Biochemist: The target is a DUF3168 domain-containing protein from Flavobacteriaceae, possibly a single domain of it: MIVDYTDQFATTVLGYKFQYGAAHWQNLLDANDDTHLSFADKMKYLLFLWHDEEDKLNEYGATEGYTYTGELLLMVRSKLSDESQETKYNDAVKYLKSEASKVLDGFINCDGYRVMRWKKIEVYDEFDTNMDGLKIQFTIEFKEQ

The starting design is a 67-residue minibinder: GKTLEELLEEARAEQKRVRKEIREVKKRGGSEEDKEILKALQARFVALQILIYMLMNAIREEEAANQ

In silico complex, binder last:
Amino acid sequence: MIVDYTDQFATTVLGYKFQYGAAHWQNLLDANDDTHLSFADKMKYLLFLWHDEEDKLNEYGATEGYTYTGELLLMVRSKLSDESQETKYNDAVKYLKSEASKVLDGFINCDGYRVMRWKKIEVYDEFDTNMDGLKIQFTIEFKEQ
Amino acid sequence: GKTLEELLEEARAEQKRVRKEIREVKKRGGSEEDKEILKALQARFVALQILIYMLMNAIREEEAANQ
């Protein structure tokens, strides 16, 4: 359910494009090239790269929740190699930190989730398609009610 | 009408009912009908998580505006 929740939150609340996994992710890209647009006008892409799910069992052996560990990748399109890393940071990646905080908010301000880890790692020129972004390493607990 | 807090309480109550139904269906032997019921219940659970988020956010926004 965490993948489906992240999908729905990203797509309906934040307006991002979403995919589970990185396979064939280029199918998400809009036909229009937005690499020259300001950050506010760029499409944001959220890939749920992978996750592990660990059952939390009560004393009777019944599942009472889950611990999820995994990675997200939050990206925008960038120009191919004609900009420095400093320029890519100042024009896009620094603002993606605020976008990552919006994704985090979807777990913090929802019942049942507790975020234990939220590490943001800058990535540049990802996937041979010149995407710049943040890889987010997470640990999220979910307690069933 | 209903307050945001009343709507939130209703959404939480419905989510608890849906969670109970999910547990009940999982105890049954996993027929094709049960798989479709489970899929629908899980989708409803996620929809309620989104609704709960939106209500909690709206309450926070209303409180900030009244300061």
């Amino acid at each position: 359910m965490i993948v489906d929740y992240t999908d729905q939150f990203a797509t309906t609340v934040l307006g991002y494009k979403f995919q589970y996994g990185a396979a064939h992710w280029q199918n998400l890209l809009d036909a229009n090239d937005d690499t020259h647009l300001s950050f506010a006008d760029k499409m944001k892409y959220l890939l749920f790269l992978w996750h592990d799910e660990e059952d939390k069992l009560n004393e009777y052996g019944a599942t009472e929740g889950y611990t999820y560990t995994g990675e997200l990748l939050l990206m925008v399109r960038s120009k191919l190699s004609d900009e420095s890393q400093e320029t890519k940071y100042n024009d896009a990646v620094k603002y993606l930190k605020s976008e990552a905080s919006k994704v985090l908010d979807g777990f913090i301000n929802c019942d049942g989730y507790r975020v234990m880890r939220w590490k943001k790692i800058e990535v540049y020129d990802e996937f041979d398609t010149n995407m710049d972004g943040l890889k987010i390493q997470f640990t999220i607990e979910f307690k069933e009610q | 009408g209903k307050t945001l807090e009343e709507l939130l309480e209703e959404a939480r109550a419905e989510q608890k009912r849906v969670r109970k139904e999910i547990r009940e269906v999982k105890k049954r032997g996993g027929s094709e009908e049960d798989k479709e019921i489970l899929k629908a219940l899980q989708a409803r659970f996620v929809a309620l998580q989104i609704l709960i988020y939106m209500l909690m956010n709206a309450i926070r926004e209303e409180e900030a505006a009244n300061q």

Where do they meet?

Structural biologist: All structures and binding outcomes here are computed predictions, not laboratory measurements. The binder's second helix lies against the target's helical residues Tyr5, Gln8, Phe9, Asp105 and Asn109. Its first helix reaches the target's loop residues Asp111, Glu144 and Gln145. Each variant changes the best binder so far, the template.

Biochemist: The binder's Arg12 and Arg19 form salt bridges with target Asp111 and Glu144, while Val46 touches target Asp4, Tyr5 and Gln8, and Ile52 touches Asp111. How would glutamate in place of Arg12, glutamine in place of Arg19, isoleucine in place of Val46 and leucine in place of Ile52 change the interaction?

Structural biologist: They are predicted to weaken it. Ile46 keeps the same neighbours, but positions 12 and 52 disengage and both bridges disappear, as does binder Arg60's bridge to target Asp105. Lost charge pairing probably contributes.

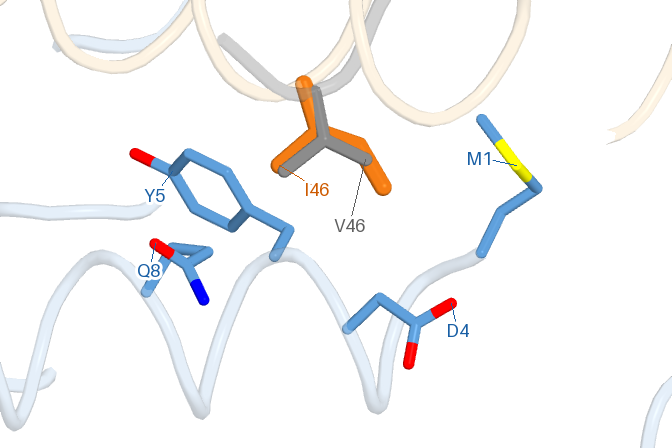
Isoleucine (orange) in place of Val46 (gray), with target Met1, Asp4, Tyr5 and Gln8 in blue. Only one of the repeated predictions is pictured each time, with dashes for its possible hydrogen bonds; the discussion ignores those that don't recur across predictions.

Biochemist: Tyr53, in the second helix, contacts target Phe9, Gly106 and Asn109 and hydrogen-bonds to Asp105. Is the variant with proline in place of Tyr53 a poorer binder?

Structural biologist: Yes, far poorer by prediction, with no reliable placement on the target. Proline removes the ring and hydroxyl and probably distorts the helix.

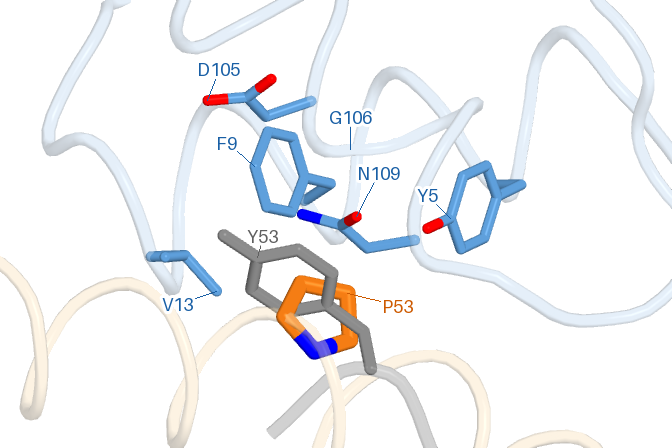
Proline in place of Tyr53, with target Phe9, Asp105, Gly106 and Asn109.

Biochemist: Arg12, Lys16 and Arg19 meet target Asp111, Gln145 and Glu144, and Met56 touches target Asn109 and Cys110. Do methionine in place of Arg12, alanines in place of Lys16 and Arg19, and isoleucine in place of Met56 impair binding?

Structural biologist: Yes, predicted binding is severely impaired, and no convincing complex emerges. Removing three positive charges facing acidic loops may be responsible, though no change is isolated.

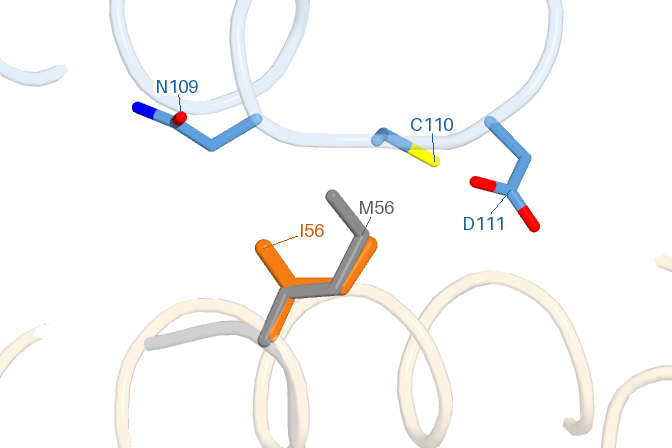
Isoleucine in place of Met56, overlaid on the template's pose, with target Asn109, Cys110 and Asp111.

Biochemist: Gln49, in the second helix, touches target Tyr5 and Cys110 and hydrogen-bonds to Tyr113. How would isoleucine in place of Gln49 change the interaction?

Structural biologist: It would greatly weaken the modelled interaction, leaving the binder's position uncertain. This spot may need a slender, polar side chain, whereas isoleucine branches near the backbone and cannot hydrogen-bond.

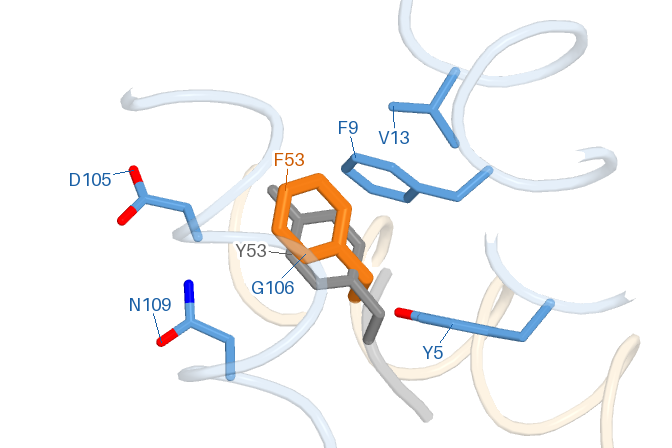
Biochemist: Arg12 pairs with target Asp111, Phe45 rests against target Met1 and Phe142, and Tyr53 and Arg60 both engage target Asp105 and Asn109. That last variant belongs after this one, with tyrosine in place of Arg12, leucine in place of Phe45, phenylalanine in place of Tyr53 and asparagine in place of Arg60. How would these change the interaction?

Structural biologist: They are expected to weaken it greatly, with no dependable binding geometry. Losing partners for both target aspartates is a plausible cause, but the four effects cannot be separated.

Biochemist: So, taken in its turn, isoleucine in place of Gln49 is also compared with the starting design?

Structural biologist: Yes, and that design remains the template.

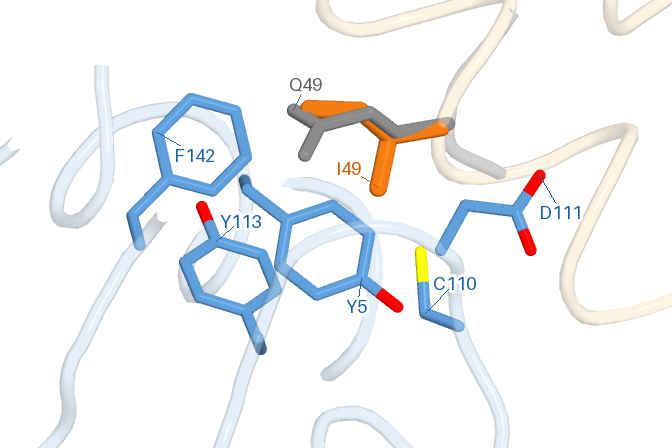
Isoleucine in place of Gln49, overlaid on the template's pose, with target Tyr5, Cys110 and Tyr113.

Biochemist: Ile50 nestles against target Tyr5, Gln8 and Phe9. Does methionine in place of Ile50 impair binding?

Structural biologist: Yes, predicted binding falls sharply, without a trustworthy complex. Both residues are hydrophobic, so isoleucine's compact shape probably matters here.

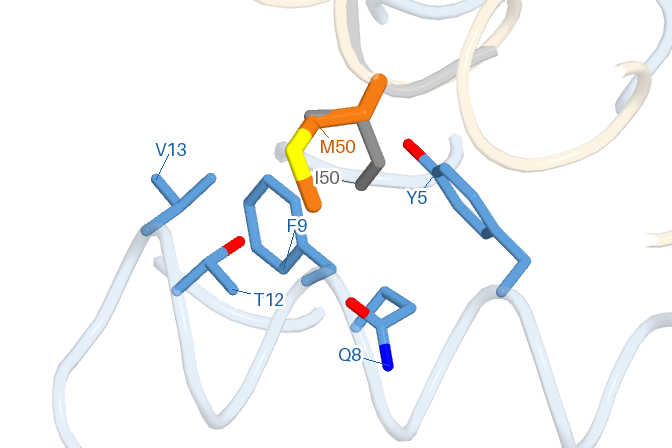
Methionine in place of Ile50, overlaid on the template's pose, with target Tyr5, Gln8 and Phe9.

Biochemist: Val46, Gln49 and Ile50 surround target Tyr5, and Tyr53 reaches target Phe9 and Asp105. How would tyrosine in place of Val46, isoleucine in place of Gln49, phenylalanine in place of Ile50 and lysine in place of Tyr53 change the interaction?

Structural biologist: They are predicted to weaken it greatly, and the binder finds no clear position. Isoleucine at 49 does that alone, so we learn little about the others.

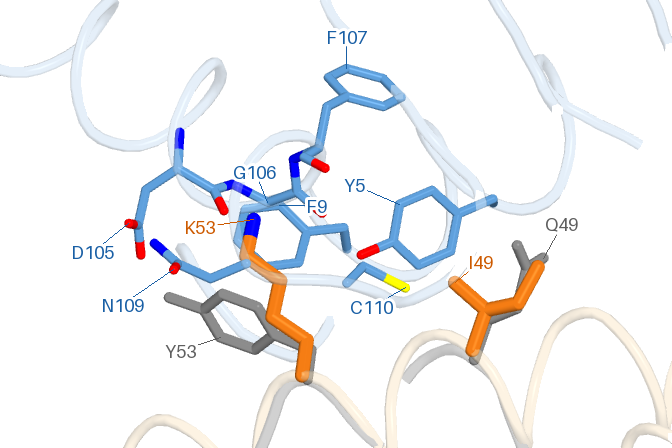
Lysine in place of Tyr53 and isoleucine in place of Gln49, overlaid on the template's pose, with target Tyr5, Phe9 and Asp105.

Biochemist: Ile52 leans on target Asp111. Is the variant with glutamate in place of Ile52 a poorer binder?

Structural biologist: Yes, it is predicted to be poorer. Glu52 touches target Cys110 and hydrogen-bonds to Asp111's backbone, but binder Arg12 loses its salt bridge and Tyr53 its hydrogen bond. Another negative charge beside Asp111 probably unsettles these pairings.

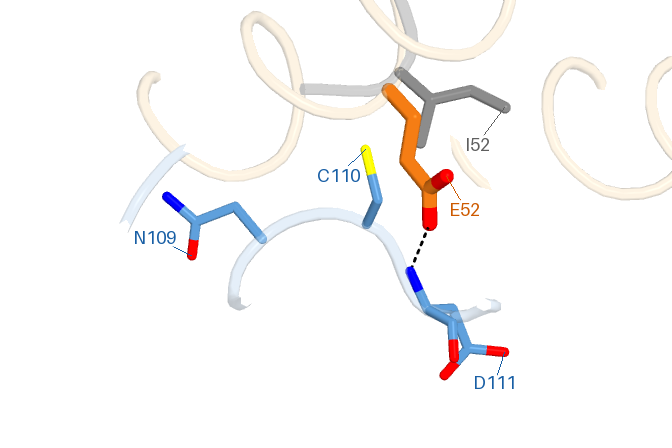
Glutamate in place of Ile52, with target Asn109, Cys110 and Asp111.

Biochemist: Arg19 pairs with target Glu144, Phe45 touches target Met1 and Phe142, and Gln49 and Tyr53 hydrogen-bond to target Tyr113 and Asp105. Do glutamate in place of Arg19, tyrosine in place of Phe45, threonine in place of Gln49 and histidine in place of Tyr53 impair binding?

Structural biologist: Yes, modelled binding is badly impaired, with no reliable arrangement. Charge repulsion at 19 and shorter side chains at 49 and 53 could each contribute.

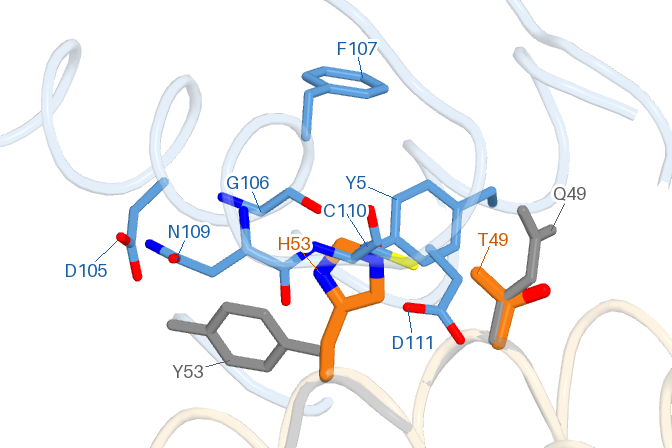
Histidine in place of Tyr53 and threonine in place of Gln49, overlaid on the template's pose, with target Tyr5, Asp105 and Cys110.

Biochemist: Arg12 and Arg19 pair with the target's acidic loops, and Tyr53 and Arg60 with its Asp105. How would histidine in place of Arg12, lysine in place of Arg19, phenylalanine in place of Tyr53 and alanine in place of Arg60 change the interaction?

Structural biologist: They would greatly weaken the computed interaction, leaving the complex unresolved. Removing both polar partners of Asp105 may be part of the reason.

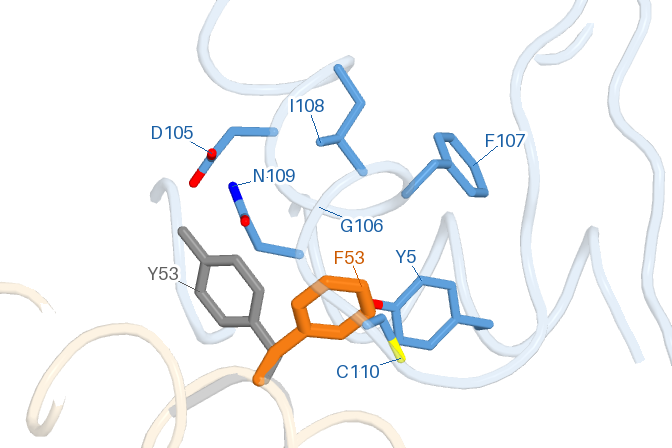
Phenylalanine in place of Tyr53, overlaid on the template's pose, with target Asp105, Gly106 and Asn109.

Biochemist: Lys26 grazes target Tyr66, Val46 and Gln49 touch target Tyr5, and Ile52 touches target Asp111. Do glutamate in place of Lys26, serine in place of Val46, leucine in place of Gln49 and valine in place of Ile52 make a poorer binder?

Structural biologist: Yes, a far poorer one in the prediction, without a credible docking position. Reduced hydrophobic packing and the missing amide at 49 are possible causes.

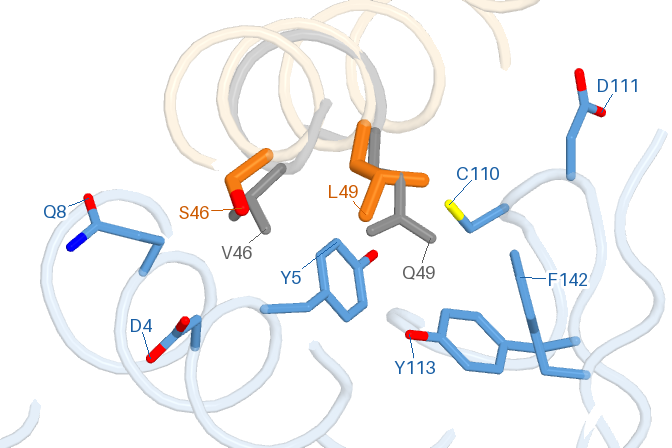
Leucine in place of Gln49 and serine in place of Val46, overlaid on the template's pose, with target Tyr5, Gln8 and Tyr113.

Biochemist: Gln42, in the second helix, touches target Met1. Does glutamate in place of Gln42 impair binding?

Structural biologist: No, it improves predicted binding, and this variant becomes the template. Glu42 still touches Met1, and binder Gln49 gains a hydrogen bond to target Asp111's backbone. The local contact alone doesn't explain the gain.

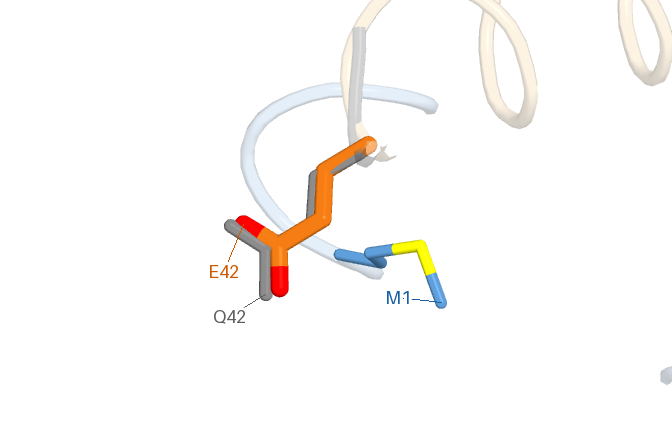
Glutamate in place of Gln42, with target Met1.

Biochemist: Arg19 now hydrogen-bonds to target Gln145's backbone. Phe45 touches target Met1 and Phe142, Met56 target Asn109 and Cys110, and Arg60 target Asp105 and Asn109. How would methionine in place of Arg19, tyrosine in place of Phe45, and lysines in place of Met56 and Arg60 change the interaction?

Structural biologist: They are predicted to strengthen it, and all four enter the template. Met19 lies against target Phe142 and Glu144, Tyr45 keeps the ring's contacts, and Lys60 retains only the hydrogen bond to Asn109. Binder Lys56 and Arg23 gain salt bridges to target Asp111 and Glu144. The added packing and charge pairing may help, but no single change can be credited.

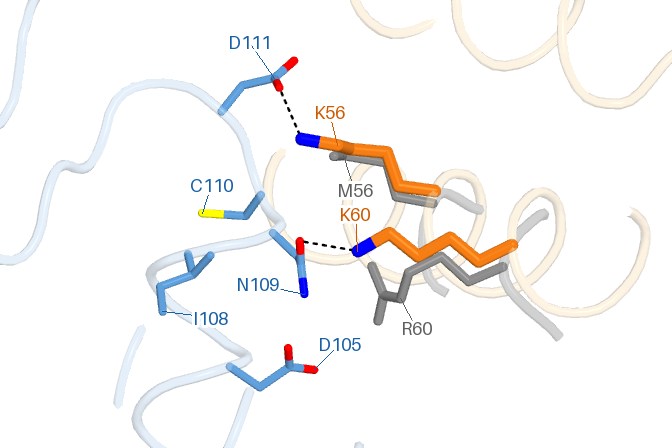
Lysines in place of Met56 and Arg60, with target Asp105, Asn109 and Asp111.

Biochemist: Lys26 brushes target Tyr66, Glu42 touches target Met1, and Ile50 and Tyr53 share target Phe9. Do leucine in place of Lys26, glutamine in place of Glu42, methionine in place of Ile50 and phenylalanine in place of Tyr53 make a poorer binder?

Structural biologist: Yes, it is computed to be far poorer, with no secure placement. Methionine at 50, damaging alone earlier, may suffice, and glutamine at 42 undoes a gain.

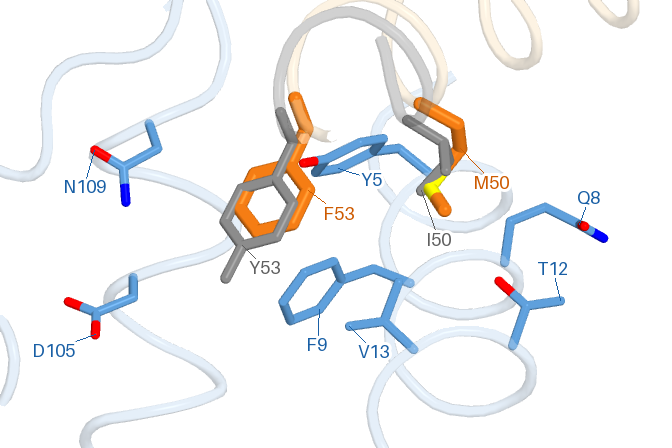
Phenylalanine in place of Tyr53 and methionine in place of Ile50, with target Tyr5, Phe9 and Asp105.

Biochemist: Glu32, in the second helix, makes no lasting target contact. Does proline in place of Glu32 impair binding?

Structural biologist: No, predicted binding is about the same, and the template stays. Pro32 also sits away from the target, probably near enough to the helix's start to be tolerated.

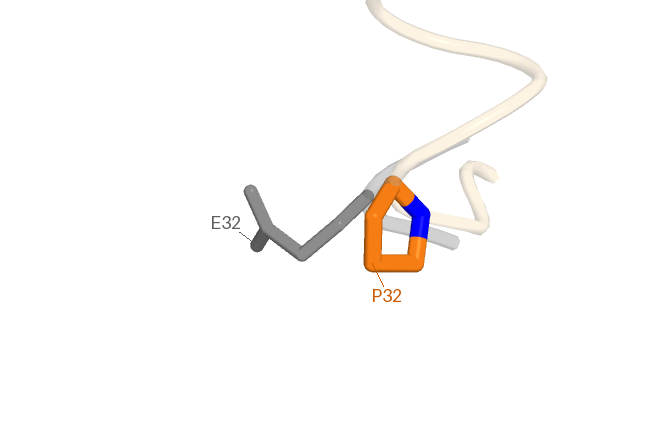
Proline in place of Glu32, with no target residue close enough to draw.

Biochemist: Arg12 and Arg23 pair with target Asp111 and Glu144, Tyr45 touches target Met1 and Phe142, and Lys60 bonds to target Asn109. How would lysine in place of Arg12, glutamate in place of Arg23, histidine in place of Tyr45 and arginine in place of Lys60 change the interaction?

Structural biologist: They are expected to weaken it greatly. Lys12 and Arg60 preserve those bonds, but Glu23 loses the bridge, His45 loses Phe142, and binder Glu42 leaves Met1. The reversed charge and smaller ring are the likeliest causes.

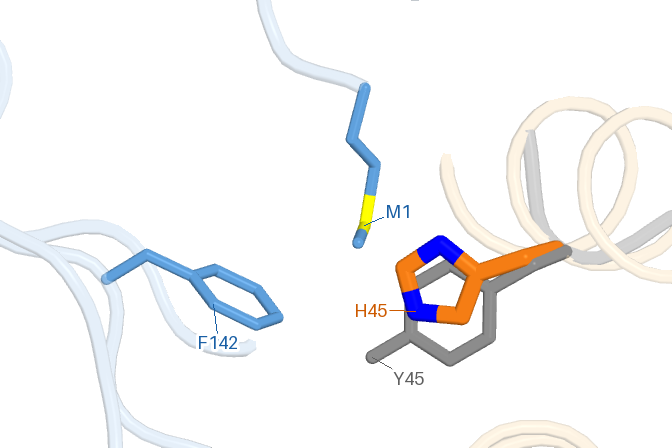
Histidine in place of Tyr45, with target Met1 and Phe142.

Biochemist: Arg12, Ile52 and Lys56 converge on target Asp111, and Met19 touches target Phe142 and Glu144. Do phenylalanine in place of Arg12, leucine in place of Met19, alanine in place of Ile52 and arginine in place of Lys56 make a poorer binder?

Structural biologist: Yes, far poorer by prediction. Leu19 keeps its neighbours and Phe12 touches Asp111, but both bridges to that aspartate vanish, Ala52 only grazes target Asn109, and binder Tyr53 loses its hydrogen bond. Leaving Asp111 without a countercharge is probably costly.

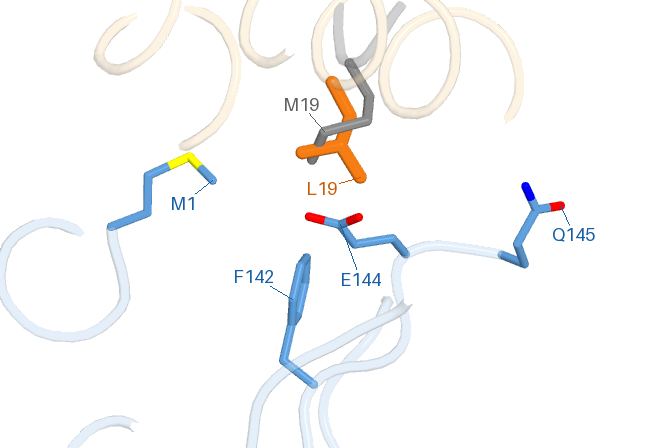
Leucine in place of Met19, with target Phe142, Glu144 and Gln145.

Biochemist: Which design is best overall?

Structural biologist: The one carrying Met19, Glu42, Tyr45, Lys56 and Lys60, predicted to bind far better than the start: GKTLEELLEEARAEQKRVMKEIREVKKRGGSEEDKEILKALEARYVALQILIYMLKNAIKEEEAANQ

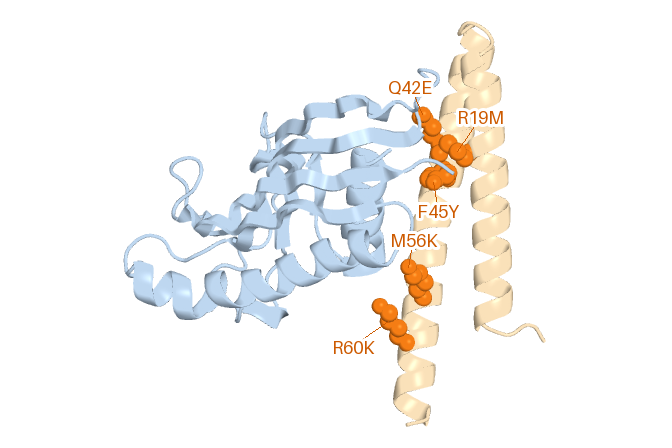
The final complex, with the target pale blue, the binder pale orange and the changed side chains as orange spheres.

Biochemist: What does this target want from a binder?

Structural biologist: The predictions favor a helix presenting compact, hydrophobic Val46 and Ile50 and polar Gln49 around target Tyr5, a large aromatic ring at 45 against target Met1 and Phe142, and Tyr53 spanning target Phe9 and Asp105. Around that core, they favor glutamate at 42 and positive charges at 12, 23 and 56 facing target Asp111 and Glu144, although the evidence for those positive charges and for positions 45 and 46 comes from combined changes. They disfavor isoleucine at 49, methionine at 50, glutamate at 52 and proline at 53.